# Side chains at a minibinder's interface with an LprI-like protein

Target sequence: MSAASSAHALDCANAVSTVDMNDCAAQEQQQVEKQLNEVYRRVLAATPAKVGGAKPAKPKDSLVAAQRLWVKFREADCKAVLDLWSEGSIRNLQYLGCMRDHAQLRIKQLEAFKTQP

Starting binder sequence: SEEADRRELRNLIPSLRFQGVTDERIAELIAKYRRGKGEGAPVDYAELSLFLLYRSGRDEEAQ

Structure prediction before any mutation:
């Protein structure tokens, strides 16, 4: 009984085949998306629902609205990248790279938001 | 097609340079790819393009 093929077949440090490289990039993106979702939930939970007196600001609502727009913007931006490379074998990797870069920047922005007063 | 694959590679190289990948690094990656494929193997331009894009993005991260 050999478990080697499934457990070892996807060696991302040494991936060379088109199938392996695309699979590795997809797994990496899943990990970044999980991190982004965790950061967003944590920052949102730490964000006050109301700030101020009689006409309070609602920073939690503002953050939710901003995140919804950001998700749509990233989708559109990365579709433009996918379309730019639409005839080639690297289009999915270009798309995943775009999605990853946006997520990494958004994580930094959310962490900075959390450190505000 | 092979023609489309070569066109993709031709377009990819300037894109990598714009992103800051040096010509030395690109040459190193091509050499690494060729060593992995073995002597006399025909070049799979689609695979080479994917390899260049995949490896160039990861050499900026920790080992």
């Amino acid at each position: 009984m050999s478990a080697a093929s499934s457990a070892h077949a996807l060696d991302c440090a040494n991936a060379v085949s088109t199938v392996d490289m695309n699979d590795c990039a997809a797994q990496e993106q899943q990990q970044v998306e999980k991190q982004l979702n965790e950061v967003y939930r944590r920052v949102l939970a730490a964000t006050p629902a109301k700030v101020g007196g009689a006409k309070p600001a609602k920073p939690k609502d503002s953050l939710v609205a901003a995140q919804r727009l950001w998700v749509k913007f990233r989708e559109a931006d990365c579709k433009a990248v996918l379309d730019l490379w639409s005839e080639g074998s690297i289009r999915n990797l270009q798309y995943l790279g775009c999605m990853r870069d946006h997520a990494q920047l958004r994580i930094k922005q959310l962490e900075a938001f959390k450190t505000q007063p | 097609s092979e023609e489309a694959d070569r066109r993709e590679l031709r377009n990819l190289i300037p894109s990598l340079r714009f992103q800051g990948v040096t010509d030395e690094r690109i040459a190193e990656l091509i050499a690494k790819y060729r060593r992995g494929k073995g002597e006399g193997a025909p070049v799979d331009y689609a695979e080479l393009s994917l390899f260049l894009l995949y490896r160039s993005g990861r050499d900026e991260e920790a080992q």

The target is a lysozyme inhibitor LprI-like N-terminal domain-containing protein from Burkholderiales. Helix 1 of the 63-residue binder meets target Trp85 and Ile90, and helix 2 sits by target Val16. Helix 3 crosses the target's nonpolar Met21 and Leu93, running toward its charged Glu28, Arg100 and Asp101.

Every structure and binding effect here is computed, not measured. Each design is compared with the template, the best sequence up to that point.

## The charged edge and Trp85

What do p.Asn11Arg in helix 1 and p.Glu60Arg in helix 3 do together?

They give a predicted gain, and both enter the template. Arg11 still lies against target Trp85 and adds a hydrogen bond to the Leu84 backbone. Glu60 has no steady partner, whereas Arg60 forms a salt bridge with target Asp101. Either change could be responsible.

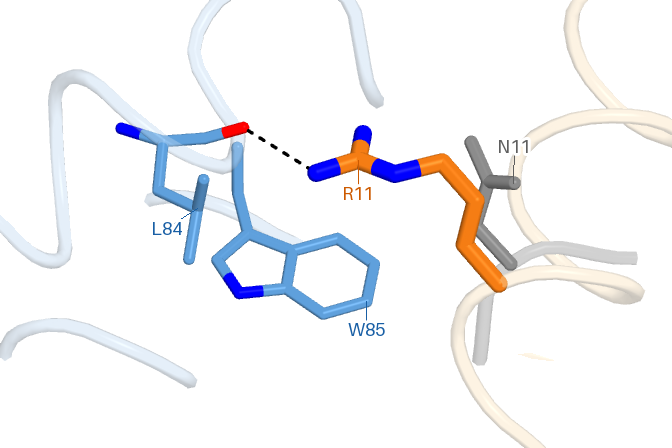
Binder p.Asn11Arg, with the old side chain gray, the new one orange, and target Leu84 and Trp85 blue. Here and below, any dashes link polar atoms that lie close in one sampled model; only those that persist from model to model count as bonds in the text.

How does p.Glu61Ala, near the end of helix 3, fare?

It scores above the template and is kept. Glu61 pairs with target Arg100 but also sits near the negative Glu28. Alanine only grazes target Arg100 and Gln104, so relief from repulsion may outweigh the lost salt bridge.

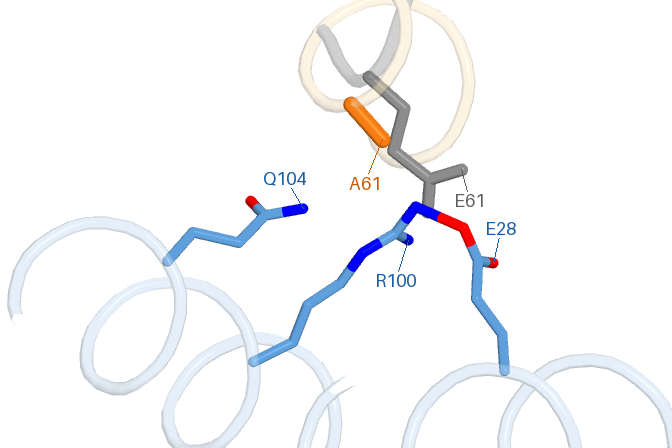
Binder p.Glu61Ala beside target Glu28, Arg100 and Gln104.

## The surface around Met21

What follows from p.Tyr54Arg in the middle of helix 3?

A large predicted loss follows, and tyrosine stays. Arginine keeps the hydrogen bond to the target's Cys12 backbone and the contact with Met21, even adding a salt bridge to Glu28. However, packing against target Ala15 and Cys24 disappears, suggesting that charge cannot replace the broad ring.

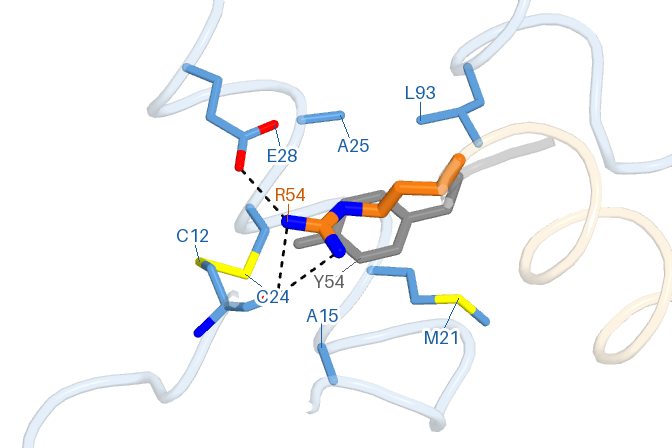
Binder p.Tyr54Arg among target Cys12, Ala15, Met21, Cys24 and Glu28.

What about p.Lys37Asp in helix 2 combined with p.Tyr54Met?

This design scores far below the template and is dropped. Its binding position cannot be modelled reliably, so there are no new contacts to interpret. Lys37 only skims target Val16 in the template, making the lost ring the likelier cause, though neither change is isolated.

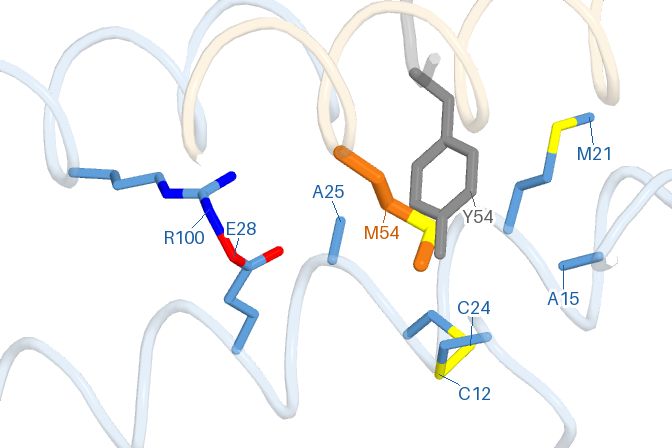
Binder p.Tyr54Met, laid onto the template's pose, near target Cys12, Met21, Cys24 and Glu28.

Where does p.Leu50Ala, a turn earlier in helix 3, place the design?

It scores above the template and replaces it. Leucine rests against target Thr18, Met21, Ile90 and Leu93, which alanine scarcely reaches. Meanwhile, binder Tyr54 trades its hydrogen bond to target Cys12 for one to Glu28, and gains packing with Ala25 and Glu28. A smaller neighbour may let the ring settle better.

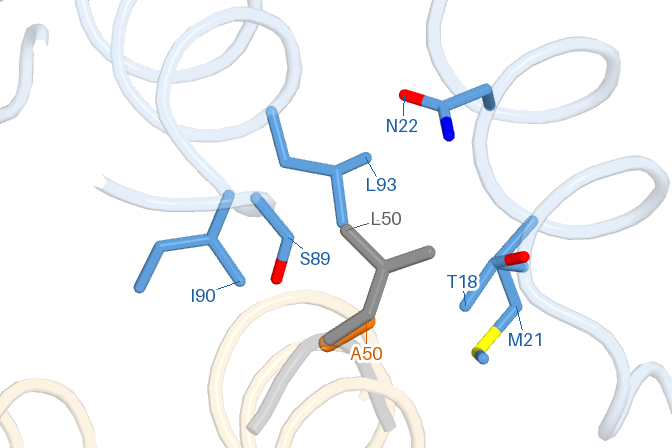
Binder p.Leu50Ala facing target Thr18, Met21, Ile90 and Leu93.

What happens when p.Tyr54Phe removes the ring's hydroxyl?

The predicted loss is large, so Tyr54 remains. Phenylalanine touches the same target residues, Met21, Cys24, Ala25 and Glu28, but cannot hydrogen-bond to Glu28. That bond appears important in this template.

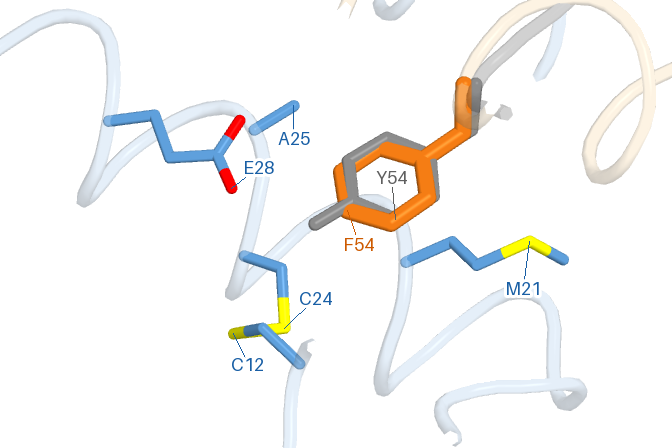
Binder p.Tyr54Phe against target Met21, Cys24, Ala25 and Glu28.

## The Ile90 loop and adjoining helix

How does p.Leu53Val in helix 3 compare?

It brings a predicted gain and is carried forward. Valine retains target Leu93 and Gln94 while releasing Ile90 in this model. Binder Glu47 now reaches target Val16, and binder Arg58 bonds to the target's Cys12 backbone. The shorter side chain may help the whole helix seat.

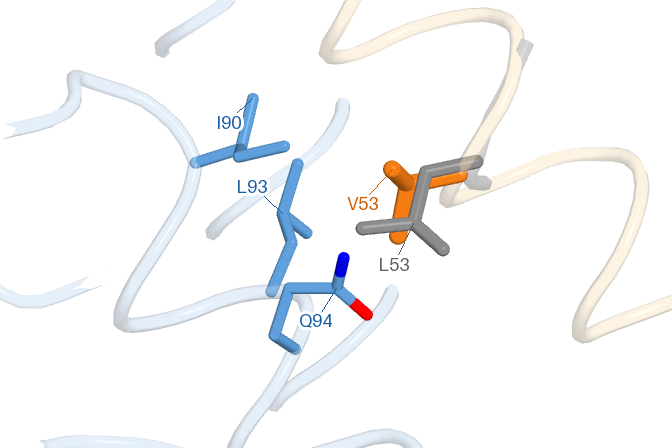
Binder p.Leu53Val beside target Ile90, Leu93 and Gln94.

What comes of pairing p.Glu8Met in helix 1 with p.Gly57Arg in helix 3?

The pair scores far below the template, and neither is kept. Methionine preserves packing but loses glutamate's hydrogen bonds to target Ser89 and the Ser89–Ile90 backbone. Arg57, replacing a glycine with little contact, bonds to target Gln94 and the Gly97 backbone and pairs with Asp101. The lost loop bonds may outweigh these additions, or arginine's bulk may itself be costly.

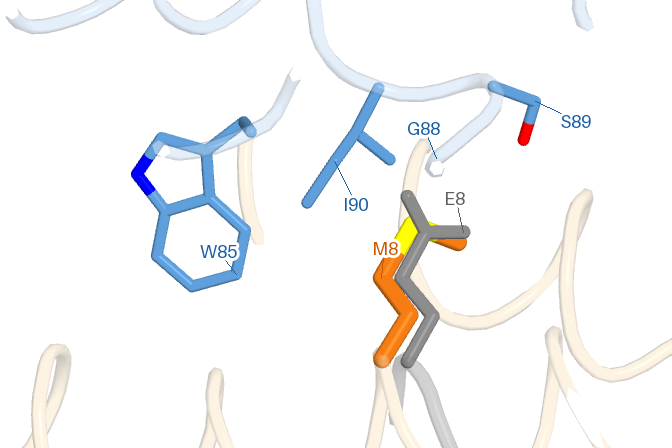
Binder p.Glu8Met at target Trp85, Gly88, Ser89 and Ile90.

What is the effect of p.Val53Ile with p.Gln63Met at the binder's tail?

It is a large predicted loss, leaving the template unchanged. Isoleucine adds contact with target Ile90, while binder Glu47 loses target Val16 and Ser17. Residue 63 only brushes target Lys108 in either form. Extra bulk at 53 might shift the helix, but the contacts hardly explain so large an effect.

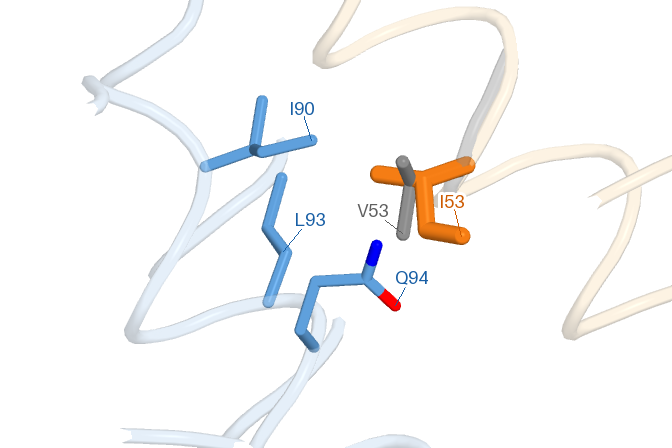
Binder p.Val53Ile against target Ile90, Leu93 and Gln94.

## The loop from Cys12 to Val16

How do p.Gly36Leu in helix 2 and p.Gly57Asn fare together?

They score above the template, and both are adopted. Each glycine makes only marginal contact. Leu36 now lies against target Asn14 and Val16, Asn57 bonds to the target's Leu93 backbone, and the backbone of binder Ala61 bonds to target Gln104. Replacing glycine can also steady a helix, but the credit cannot be divided.

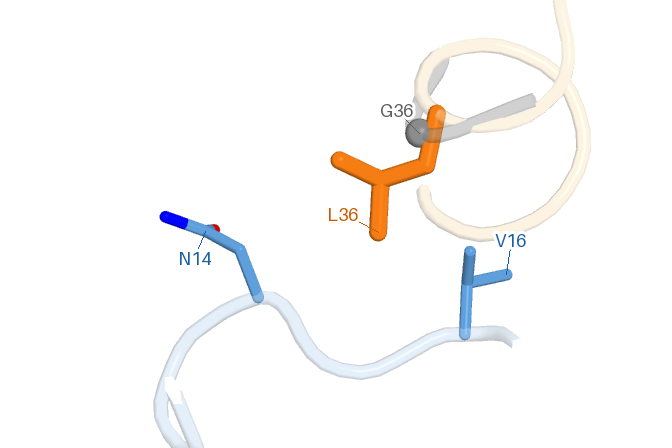
Binder p.Gly36Leu beside target Asn14 and Val16.

What does p.Arg58Trp do in helix 3?

It produces a predicted loss, so arginine stays. Tryptophan leans on target Cys12 and Ala13 but gives up the Cys12 backbone bond and the Glu28 salt bridge. Binder Tyr54 also loses its bond to target Glu28. This spot seems to favor polar partners over added ring surface.

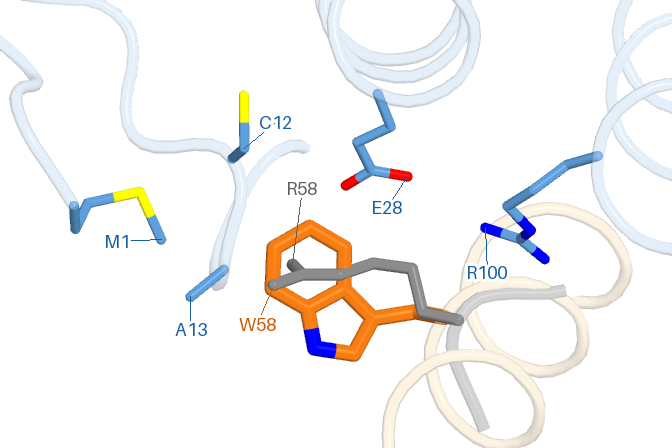
Binder p.Arg58Trp near target Cys12, Ala13, Glu28 and Arg100.

## Around Ser89 and Thr18

Where do p.Ser49Phe and p.Val53Gln, both in helix 3, leave the design?

It scores below the template and is set aside. Phe49, like serine, hardly reaches target Ile90. Gln53 keeps valine's current contacts with target Ile90, Leu93 and Gln94 and adds a hydrogen bond to Gln94. Yet helix 1 loses some packing, and binder Tyr54 loses its bond to target Glu28. A longer, polar residue may suit position 53 poorly, though Phe49 could contribute.

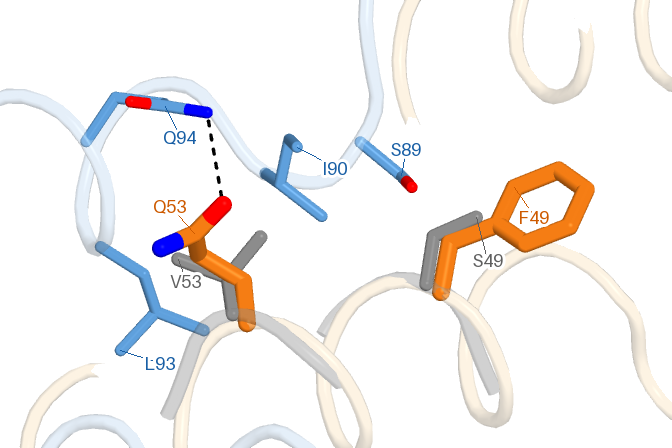
Binder p.Val53Gln and p.Ser49Phe with target Ser89, Ile90, Leu93 and Gln94.

How does p.Glu8Tyr perform alone?

It gives a predicted loss, and Glu8 remains. Tyrosine bonds to the backbone of target Trp85 and Gly88 and adds contact with Glu87, but forfeits the bonds to Ser89 and Ile90. A carboxylate, well suited to accepting backbone hydrogen bonds, probably matches this loop better.

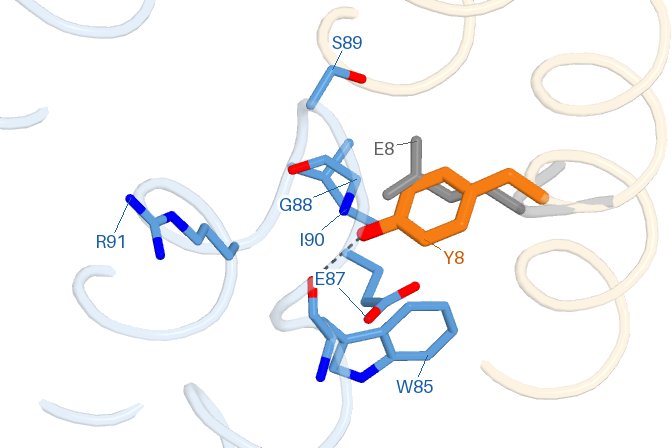
Binder p.Glu8Tyr among target Trp85, Glu87, Gly88, Ser89 and Ile90.

What results from p.Glu47His, early in helix 3?

The design scores far below the template and is discarded. Glu47 lies against target Val16 and Thr18, whereas the histidine design yields no dependable model of the complex. Shape or charge could matter, but contacts cannot settle which.

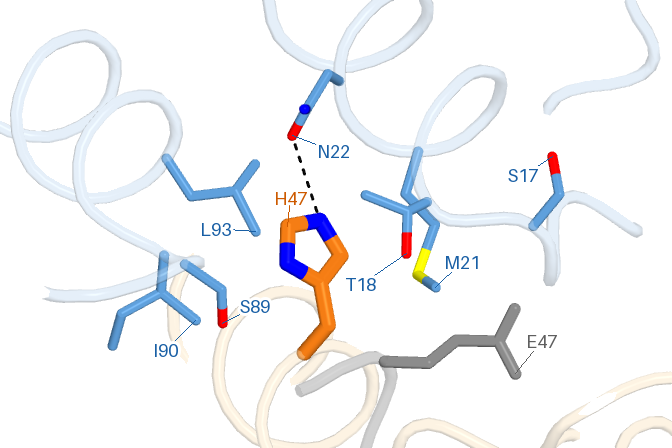
Binder p.Glu47His near target Ser17, Thr18 and Met21.

## Helix 3 beside Cys24 and Glu28

What happens when p.Ala46Gly accompanies p.Tyr54Phe?

The design scores about level with the template, which stays. Phe54 loses target Glu28 but picks up Ala15. The Gly46 backbone bonds to target Ser89, which alanine only grazes. Either that bond compensates or the current template depends less on the hydroxyl.

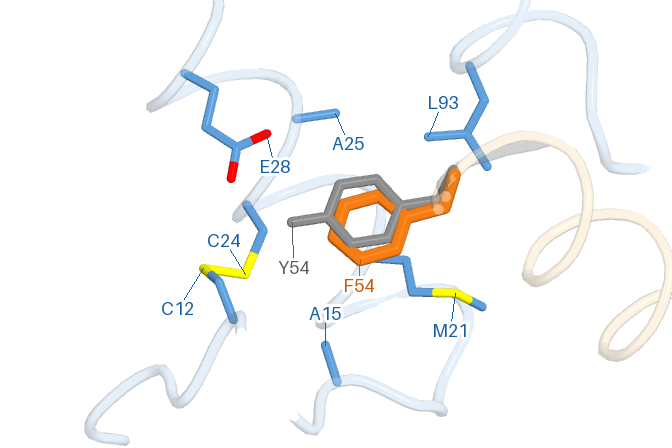
Binder p.Tyr54Phe among target Ala15, Met21, Cys24, Glu28 and Leu93.

And when p.Tyr54Phe comes with p.Arg55Gln?

There is no clear predicted gain or loss, and the template stands. Phe54 again exchanges target Glu28 for Ala15, while Gln55 loses arginine's bond to the target's Ala13 backbone. Similar outcomes with different companions suggest that the hydroxyl matters less here, although phenylalanine is not tested alone in this template.

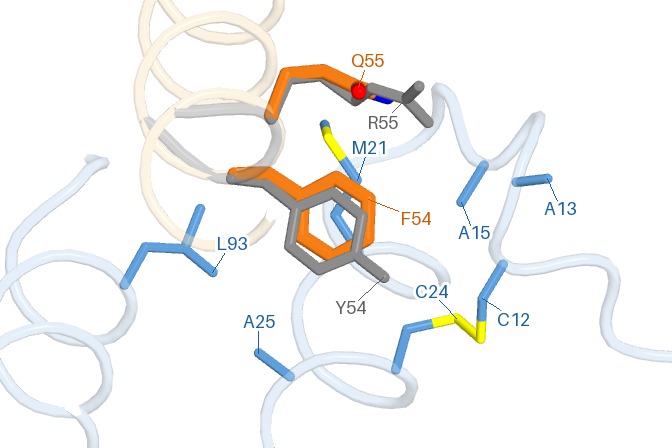
Binder p.Tyr54Phe and p.Arg55Gln near target Cys12, Ala13, Ala15 and Met21.

## The whole interface

The best design scores far above the start. It carries p.Asn11Arg, p.Gly36Leu, p.Leu50Ala, p.Leu53Val, p.Gly57Asn, p.Glu60Arg and p.Glu61Ala.

Its sequence: SEEADRRELRRLIPSLRFQGVTDERIAELIAKYRRLKGEGAPVDYAELSAFLVYRSNRDRAAQ

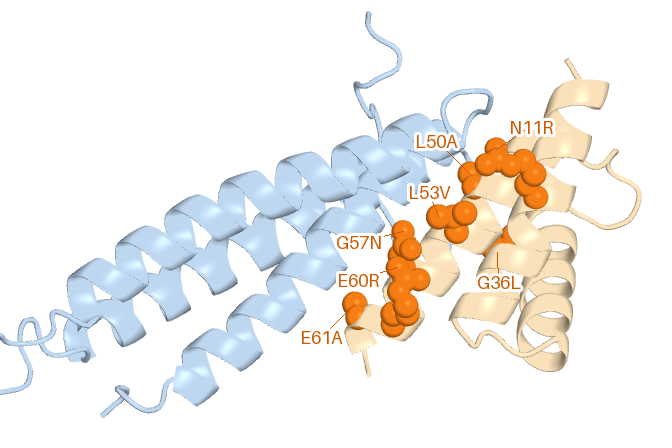
The final complex, with the target pale blue, the binder pale orange, and side chains that differ from the start as orange spheres.

The predictions favor an aromatic ring at binder position 54 over target Met21 and Cys24, with tyrosine the safest choice, and compact neighbours in Ala50 and Val53. Around this centre, they favor Glu8 for the target's Ser89–Ile90 backbone, Glu47 beside target Thr18, and Arg58 between target Cys12 and Glu28. A small, neutral residue suits position 61. Binder Arg11 with Arg60, and Leu36 with Asn57, extend the interface, though they are supported only as pairs.

The predictions argue against losing the ring at 54, placing leucine at 50 or 53, or putting glutamate at 61 near target Glu28. They also disfavor trading the polar bonds at 8 and 58 for bulky aromatic side chains, even when those make new contacts.